# Replacements in a minibinder against a Mut7-C RNAse domain-containing protein

The target was a Mut7-C RNAse domain-containing protein from Methanomicrobiales.

Target sequence: MPDRLSESRFICDRMFGALCRFLRLLGYDTLNANDLTPGNPKEDSILLIIAKKEDRILLTRDAELARRDPNRVFYLVSERLEDQIRTLIIAGYIKPNLRLTRCSLCNHLLAPASDEALSEFLRENPSIIFNSSPDEEKITWCRNCRKIYWEGSHTRKMREQIHQIYLLGEEGRTSA

Starting binder sequence: MSLRDWLEILDREQEILENLFEAVRIFAAADSRSRRRVLREIFGAYGFDYDYDERTGILTVTVSNLSSGGRPRTFTFRFQ

Here is the predicted structure of the unmutated complex.
């Protein structure tokens, strides 16, 4: 049997673009249907094949698709991102920990932005020395799409909000 | 503040950082005469505060328009 303790991996159907981005920010390997099957009329069949082959959970608003493979396809009804995240936490697929290890736009792992890594970004000028407030905040980047990510007060506020979503879910279970 | 609002804030902050590094790339590629024009026209258009010391080759850029509500962020670059 495959490792039952493996971290969850996902495919988001076209209706879950924001969820896809947020799952990546939480650190989960998540594919977007828009990148896999652009405009293909057999999209659902292709997504199911990929989900089985790569051991991914397909997230969808399509109840008929979820009935076709209920162990592989997870049906999400809410349009609100907070509810989608809460549902996945309660179901045990994700933890409410903002890890910031993956690019929200392309899913690649982020690399630390050292002076040498930033020089690769600015490759025409390899002698450029970049300094920021070095010890309090981290800068990372995606080598594939070359977006720069930084941690600061905004990521602290995001972590707090995600934790509140988790706590409200726990209160509902224990109070009921 | 919704989780979707945070995604929009993240996108805006990434755009600002991309503009900073694009401006620095243009500045680095410019000859010494054009560099003052780049600071005035490009860094000015992005709203970056800057200080360039031609003797040392040190450019200091302060970005205060990040949407995170944090303190202004200072970036220092050295050029040959």
């Amino acid at each position: 049997m495959p490792d039952r303790l493996s971290e969850s991996r996902f495919i988001c159907d076209r209706m879950f673009g924001a969820l896809c981005r947020f799952l990546r920010l939480l650190g989960y390997d998540t594919l977007n249907a828009n990148d896999l099957t652009p405009g293909n009329p057999k999209e659902d069949s292709i997504l199911l094949i990929i989900a089985k082959k790569e051991d991914r959970i397909l997230l969808t608003r399509d109840a008929e698709l979820a009935r076709r493979d209920p162990n592989r396809v997870f049906y999400l009804v809410s349009e609100r991102l907070e509810d989608q995240i809460r549902t996945l936490i309660i179901a045990g697929y994700i933890k409410p920990n903002l890890r910031l290890t993956r690019c929200s736009l392309c899913n690649h792992l982020l690399a630390p932005a050292s002076d040498e890594a930033l020089s690769e970004f600015l490759r025409e000028n390899p002698s450029i020395i970049f300094n920021s407030s070095p010890d309090e905040e981290k800068i990372t980047w995606c080598r594939n799409c070359r977006k720069i990510y930084w941690e600061g007060s905004h990521t602290r506020k995001m972590r707090e909000q995600i934790h509140q979503i988790y706590l409200l879910g726990e209160e509902g279970r224990t109070s009921a | 503040m919704s989780l979707r609002d945070w995604l929009e804030i993240l996108d805006r902050e990434q755009e600002i950082l991309e503009n900073l590094f694009e401006a620095v790339r243009i500045f680095a590629a410019a000859d010494s005469r054009s560099r003052r024009r780049v600071l005035r026209e490009i860094f000015g258009a992005y709203g970056f505060d800057y200080d360039y010391d031609e003797r040392t080759g040190i450019l200091t850029v302060t970005v205060s328009n990040l949407s995170s509500g944090g303190r202004p962020r200072t970036f220092t670059f050295r050029f040959q």

All structures and outcomes described here were computed rather than measured.

## Trial 1: serine 68 to valine, arginine 71 to alanine, phenylalanine 79 to isoleucine

Compared with the starting binder, the variant carrying these replacements showed essentially no change in predicted affinity. Binder loop position 68 lost its contacts with target Trp150 and Ser153, and position 71 its salt bridge to Glu136. Strand position 79 let go of target Ile128. These contacts appeared dispensable, but the starting binder remained the working design.

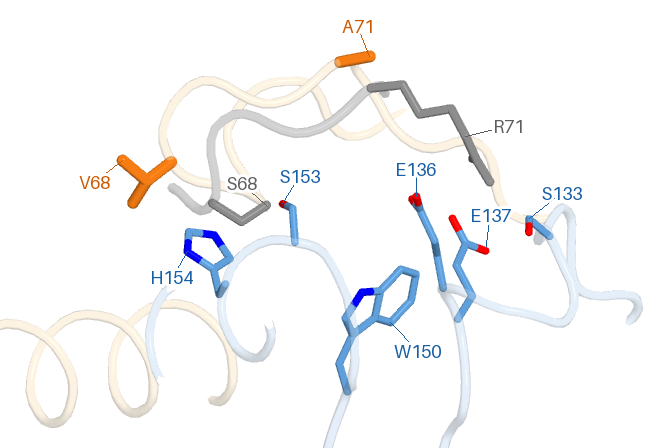
Serine 68 to valine and arginine 71 to alanine (old side chains gray, new orange), with target Glu136, Trp150 and Ser153 in blue. The close-ups each come from a single predicted structure, whose polar contacts are dashed; only those that persist from model to model count as bonds in the text.

## Trial 2: leucine 10 to isoleucine, arginine 78 to tryptophan

Once these replacements were made, binding was expected to stay about level. In the binder's first helix, Ile10 traded target Leu25 for Tyr149 and Met158, plausibly an even hydrophobic exchange. Binder Trp78 still rested against target Ile129, without the former backbone hydrogen bond. Neither replacement was kept.

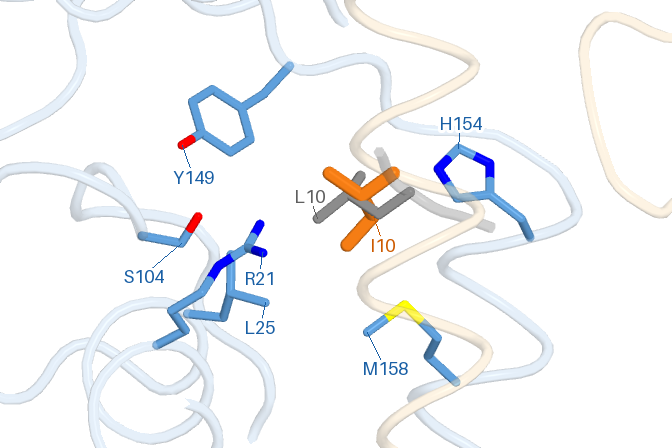
Leucine 10 to isoleucine, with target Leu25, Tyr149 and Met158.

## Trial 3: alanine 29 to glutamate, serine 67 to aspartate

Predicted affinity after these replacements improved, and both entered the working design. Binder loop residue Ser67 had lacked a stable partner, whereas Asp67 lay against target Trp150 and hydrogen-bonded to Ser153. On the binder's helix, Glu29 sat near the similarly charged target Glu124. The loop thus seemed the likelier source of the gain, although neither replacement was tested alone.

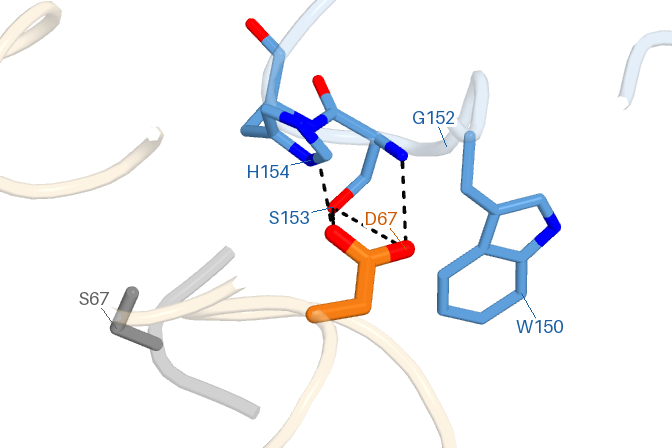
Serine 67 to aspartate, with the old binder overlaid on the new pose beside target Trp150 and Ser153.

## Trial 4: leucine 66 to phenylalanine, phenylalanine 75 to alanine, threonine 76 to isoleucine

This variant was predicted to bind much like the working design and was set aside. Binder position 66 lost contact with target Trp150, while position 75 switched from Phe130 to that tryptophan. Binder Val63 also reached it, perhaps compensating. Binder Ile76 preserved a hydrogen bond to target Asn131, which involved only backbone atoms.

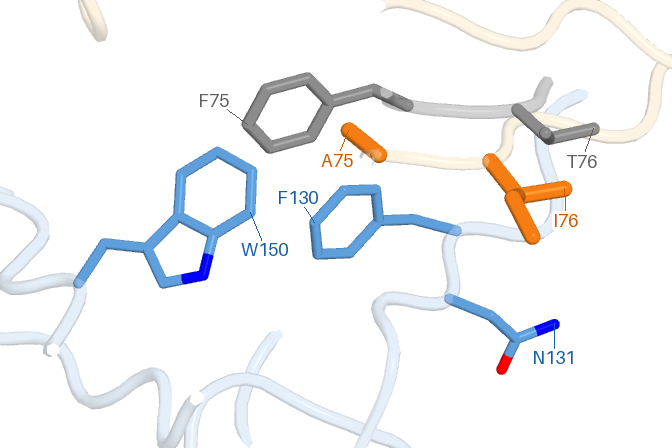
Threonine 76 to isoleucine and phenylalanine 75 to alanine, with target Phe130, Asn131 and Trp150.

## Trial 5: leucine 17 to methionine, glutamate 18 to proline, arginine 25 to leucine

With these replacements, modelled binding came out far weaker, and they were discarded. Binder Met17 still met target Ile148, but Pro18 gave up the salt bridge to Lys147, and binder Phe21 lost target Phe130 and Ile148. Proline cannot donate a backbone hydrogen bond, so it may have distorted the helix.

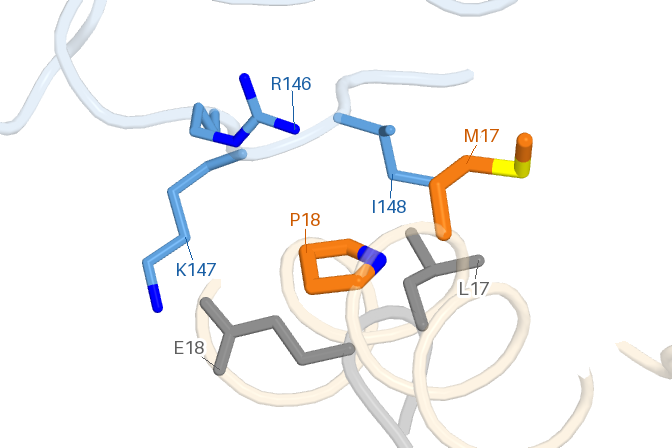
Leucine 17 to methionine and glutamate 18 to proline, with target Arg146, Lys147 and Ile148.

## Trial 6: leucine 10 to lysine, phenylalanine 21 to tyrosine, arginine 78 to glycine

Relative to the working design, this binder showed a large loss of predicted affinity and was dropped. It could not be placed reliably, leaving only the old contacts as clues. Binder Leu10 had touched target Leu25 and Met158, Phe21 had met Phe121, Phe130 and Ile148, and Arg78 had paired with Ile129. Adding a charge and a hydroxyl to hydrophobic sites may have been costly, and glycine may have loosened the strand.

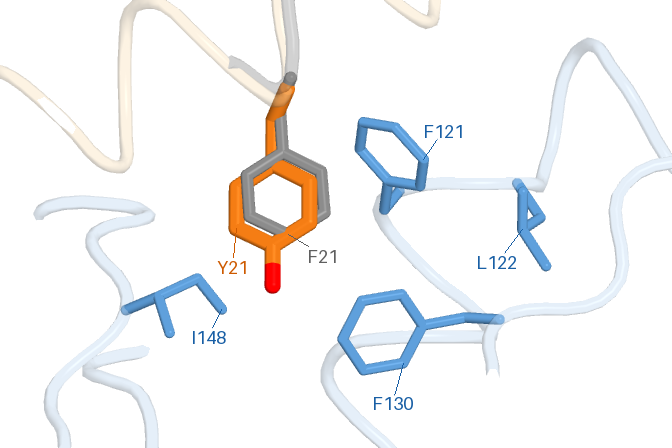
Phenylalanine 21 to tyrosine, with target Phe121, Phe130 and Ile148.

## Trial 7: tryptophan 6 to glycine, aspartate 67 to asparagine

Once both replacements were introduced, binding was expected to decrease, so neither was retained. Binder Trp6 had covered target His154, Lys157 and Met158 and hydrogen-bonded to Gln161; glycine, a poor helix former, only grazed Met158. Binder Asn67 lacked the aspartate's hydrogen bond to target Ser153. Either change could have explained the decline.

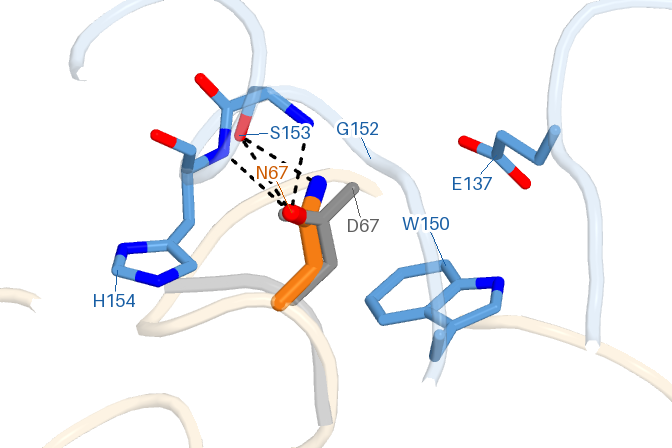
Aspartate 67 to asparagine, with target Trp150, Ser153 and His154.

## Trial 8: tryptophan 6 to aspartate, glutamate 13 to glutamine, glycine 69 to aspartate

Computed affinity after these replacements improved greatly, and all three joined the working design. Binder Asp6 kept contact with target Met158 and hydrogen-bonded to both His154 and Gln161, suggesting that polar bonding could substitute for bulk. Binder Gln13 stayed against target Trp150 but relinquished His154.

In the binder's loop, Asp69 reached target Ser153, where glycine had made no lasting contact, and Asp67 gained a hydrogen bond to Trp150. Both aspartates lay near target Glu137, but any repulsion was apparently outweighed. No single replacement could be credited.

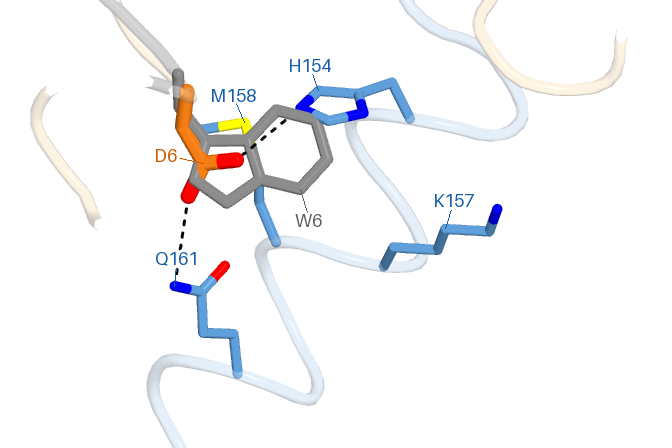
Tryptophan 6 to aspartate, with target His154, Met158 and Gln161.

## Trial 9: leucine 66 to lysine, serine 68 to aspartate

This binder was predicted to hold the target far more loosely and was rejected. Its Lys66 left target Trp150, Asp68 hydrogen-bonded to Ser153 instead of His154, and Asp67 lost bonds to Trp150 and the Ser153 backbone. Since position 66 had lost its contact without evident penalty in trial 4, the wider loop rearrangement seemed the better explanation.

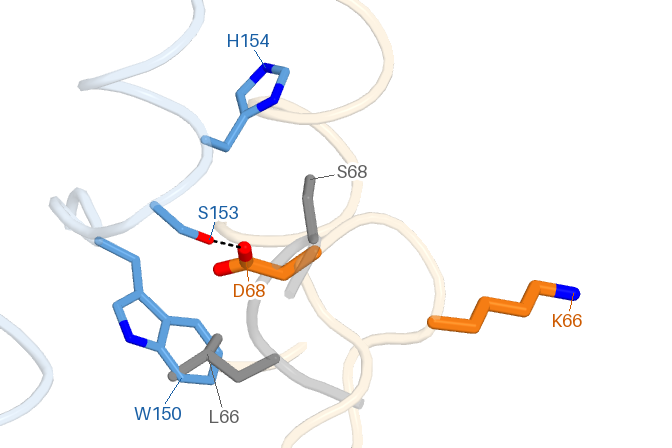
Serine 68 to aspartate and leucine 66 to lysine, with target Trp150, Ser153 and His154.

## Trial 10: glutamate 18 to aspartate, arginine 78 to aspartate

With these replacements, predicted binding came out about equal, and the working design stood. Binder Asp18, though shorter, maintained the salt bridge to target Lys147. Binder Asp78 lost the packing against target Ile129 and only brushed Pro126 and Ser127, suggesting that this strand side chain mattered little.

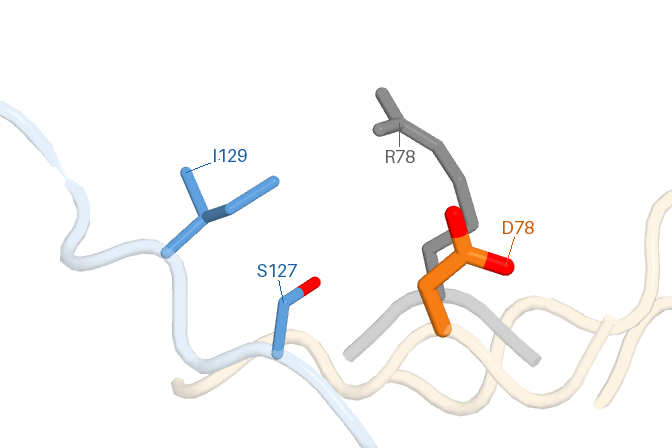
Arginine 78 to aspartate, with target Ser127 and Ile129.

## Trial 11: leucine 10 to alanine, glutamine 14 to tyrosine, phenylalanine 21 to tyrosine

Against the working design, this variant showed a steep loss of predicted affinity and was not kept. Binder Ala10 touched target His154 instead of Met158. Binder Tyr14 exchanged target Lys147 and a hydrogen bond to the Ile148 backbone for Tyr149, Trp150 and Thr155. Binder Tyr21 gained target Leu122 but lost Phe130 and Ile139. Its hydroxyl may have suited this hydrophobic patch poorly, though both trials containing it also replaced binder Leu10.

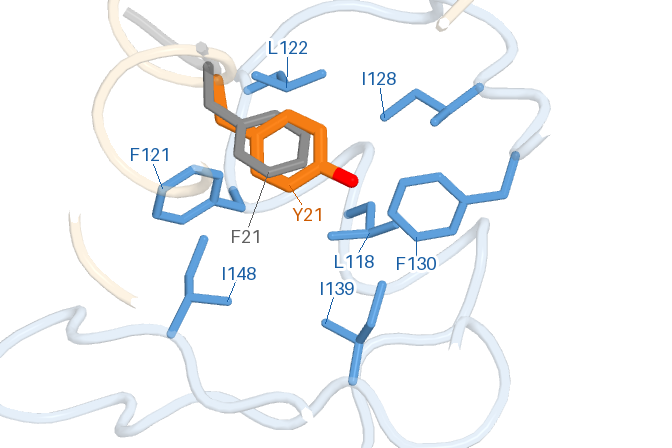
Phenylalanine 21 to tyrosine, with target Leu118, Phe121, Phe130 and Ile139.

## Trial 12: glutamine 13 to asparagine, aspartate 69 to glycine

Once these side chains were trimmed, binding was expected to fall sharply, and the variant was dropped. Binder Asn13, one carbon shorter, scarcely reached target Trp150, and Gly69 lost Ser153. Hydrogen bonds from binder Asp67 to target Trp150 and binder Ser68 to target His154 also disappeared. Shorter reach, a more flexible loop, or both may have been responsible.

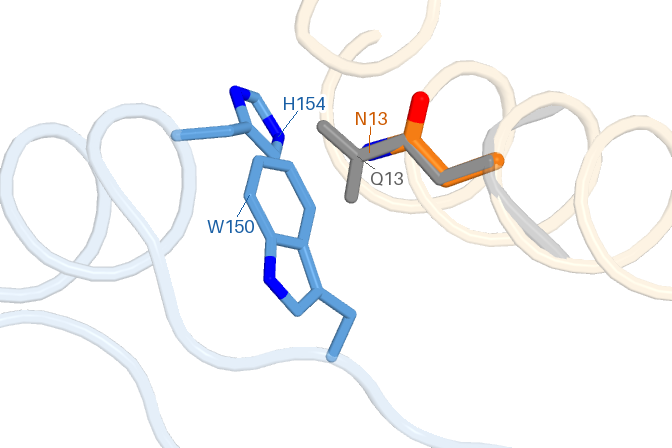
Glutamine 13 to asparagine, with target Trp150 and His154.

## Trial 13: leucine 3 to glutamine, leucine 66 to histidine, arginine 78 to histidine

Predicted affinity after these replacements was greatly reduced, and none was kept. Binder Gln3 placed a polar amide by hydrophobic target Phe22 and Leu81, losing leucine's contacts with Gln161 and Ile165. Binder Met1 and Asp6 lost their hydrogen bonds to target Gln161, suggesting a poorly seated helix end. Elsewhere, binder His66 left target Trp150, while His78 regained the backbone bond to Ile129.

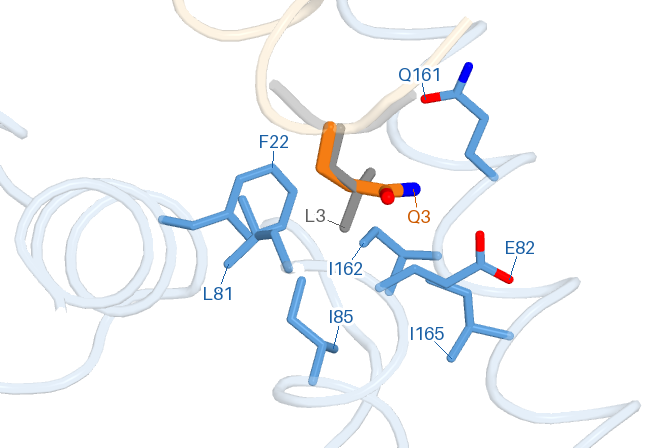
Leucine 3 to glutamine, with target Phe22, Leu81, Gln161 and Ile165.

## Trial 14: leucine 3 to isoleucine, leucine 17 to aspartate, phenylalanine 21 to glycine

This variant was predicted to bind far more loosely and was discarded. No dependable model of the complex emerged. Binder Leu17 and Phe21 had shared a hydrophobic surface including target Ile139 and Ile148, which a carboxylate and a glycine would probably cover poorly. The effect of reshaping binder Leu3 beside target Phe22 could not be separated.

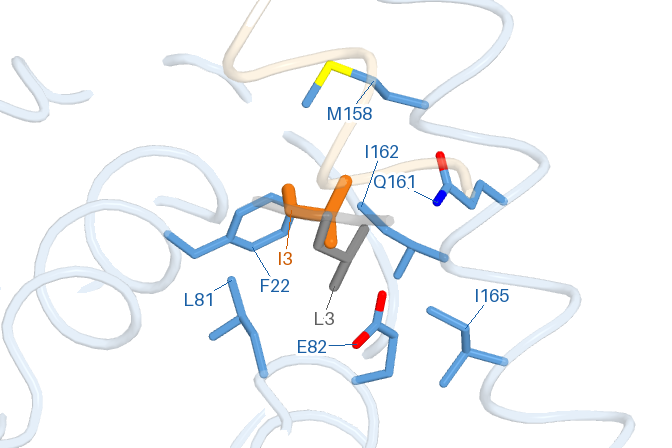
Leucine 3 to isoleucine, overlaid on the earlier design's pose beside target Phe22, Leu81 and Ile165.

## Trial 15: phenylalanine 21 to glutamate, leucine 66 to alanine

With this pair, modelled binding came out much weaker, leaving the working design unchanged. Binder Ala66 still touched target Trp150, but Glu21 met only Phe121 and Leu122, abandoning Leu118, Phe130, Ile139 and Ile148. Exchanging an aromatic ring for a charge in this patch was the likelier cause.

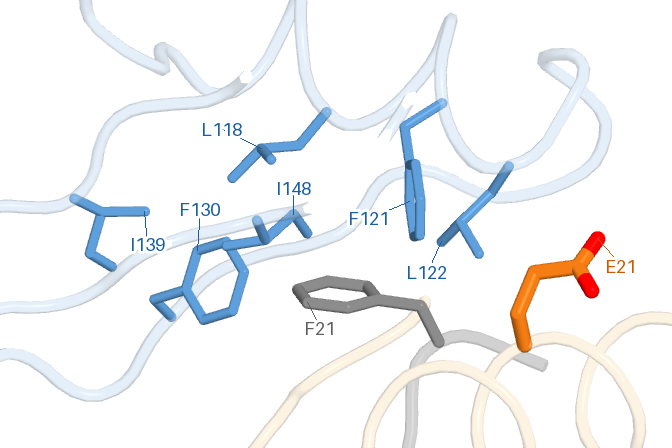
Phenylalanine 21 to glutamate, with target Phe121, Leu122, Phe130 and Ile148.

## The resulting design

The best design came from trial 8, with predicted binding far stronger than at the start. It carried tryptophan 6 to aspartate, glutamate 13 to glutamine, alanine 29 to glutamate, serine 67 to aspartate and glycine 69 to aspartate.

Final binder sequence: MSLRDDLEILDRQQEILENLFEAVRIFAEADSRSRRRVLREIFGAYGFDYDYDERTGILTVTVSNLDSDGRPRTFTFRFQ

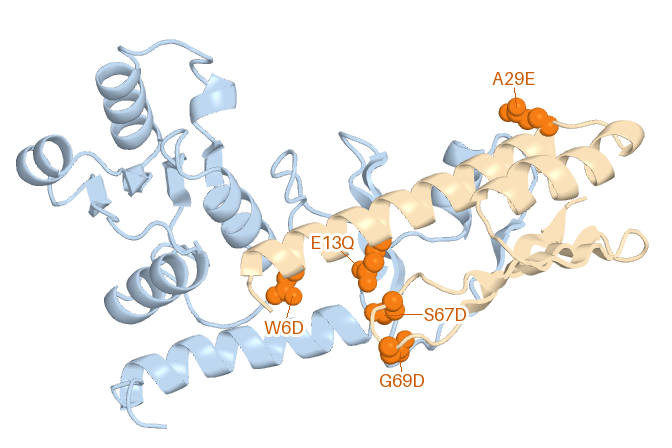
The final complex, with the target pale blue, the binder pale orange and the replaced side chains as orange spheres.

Because replacements always came in groups, individual preferences remained inferences. The predictions favored hydrophobic anchors along the binder's first helix: Leu3 and Leu7 against target Phe22, Leu10 against Met158, and Leu17 and Phe21 against the patch around Ile139 and Ile148. Polar binder residues flanked them, with Asp6 bonding to target His154 and Gln161, Gln13 reaching Trp150, and acids at 11 and 18 pairing with Arg21 and Lys147.

In the binder's loop, the predictions favored the small polar residues Asp67, Ser68 and Asp69 around target Trp150, Ser153 and His154. Binder strand positions 75, 76, 78 and 79 were more forgiving. The changes to avoid were polar or very small residues at the hydrophobic anchors, proline or glycine within the helix, and replacements that broke the loop's hydrogen bonds.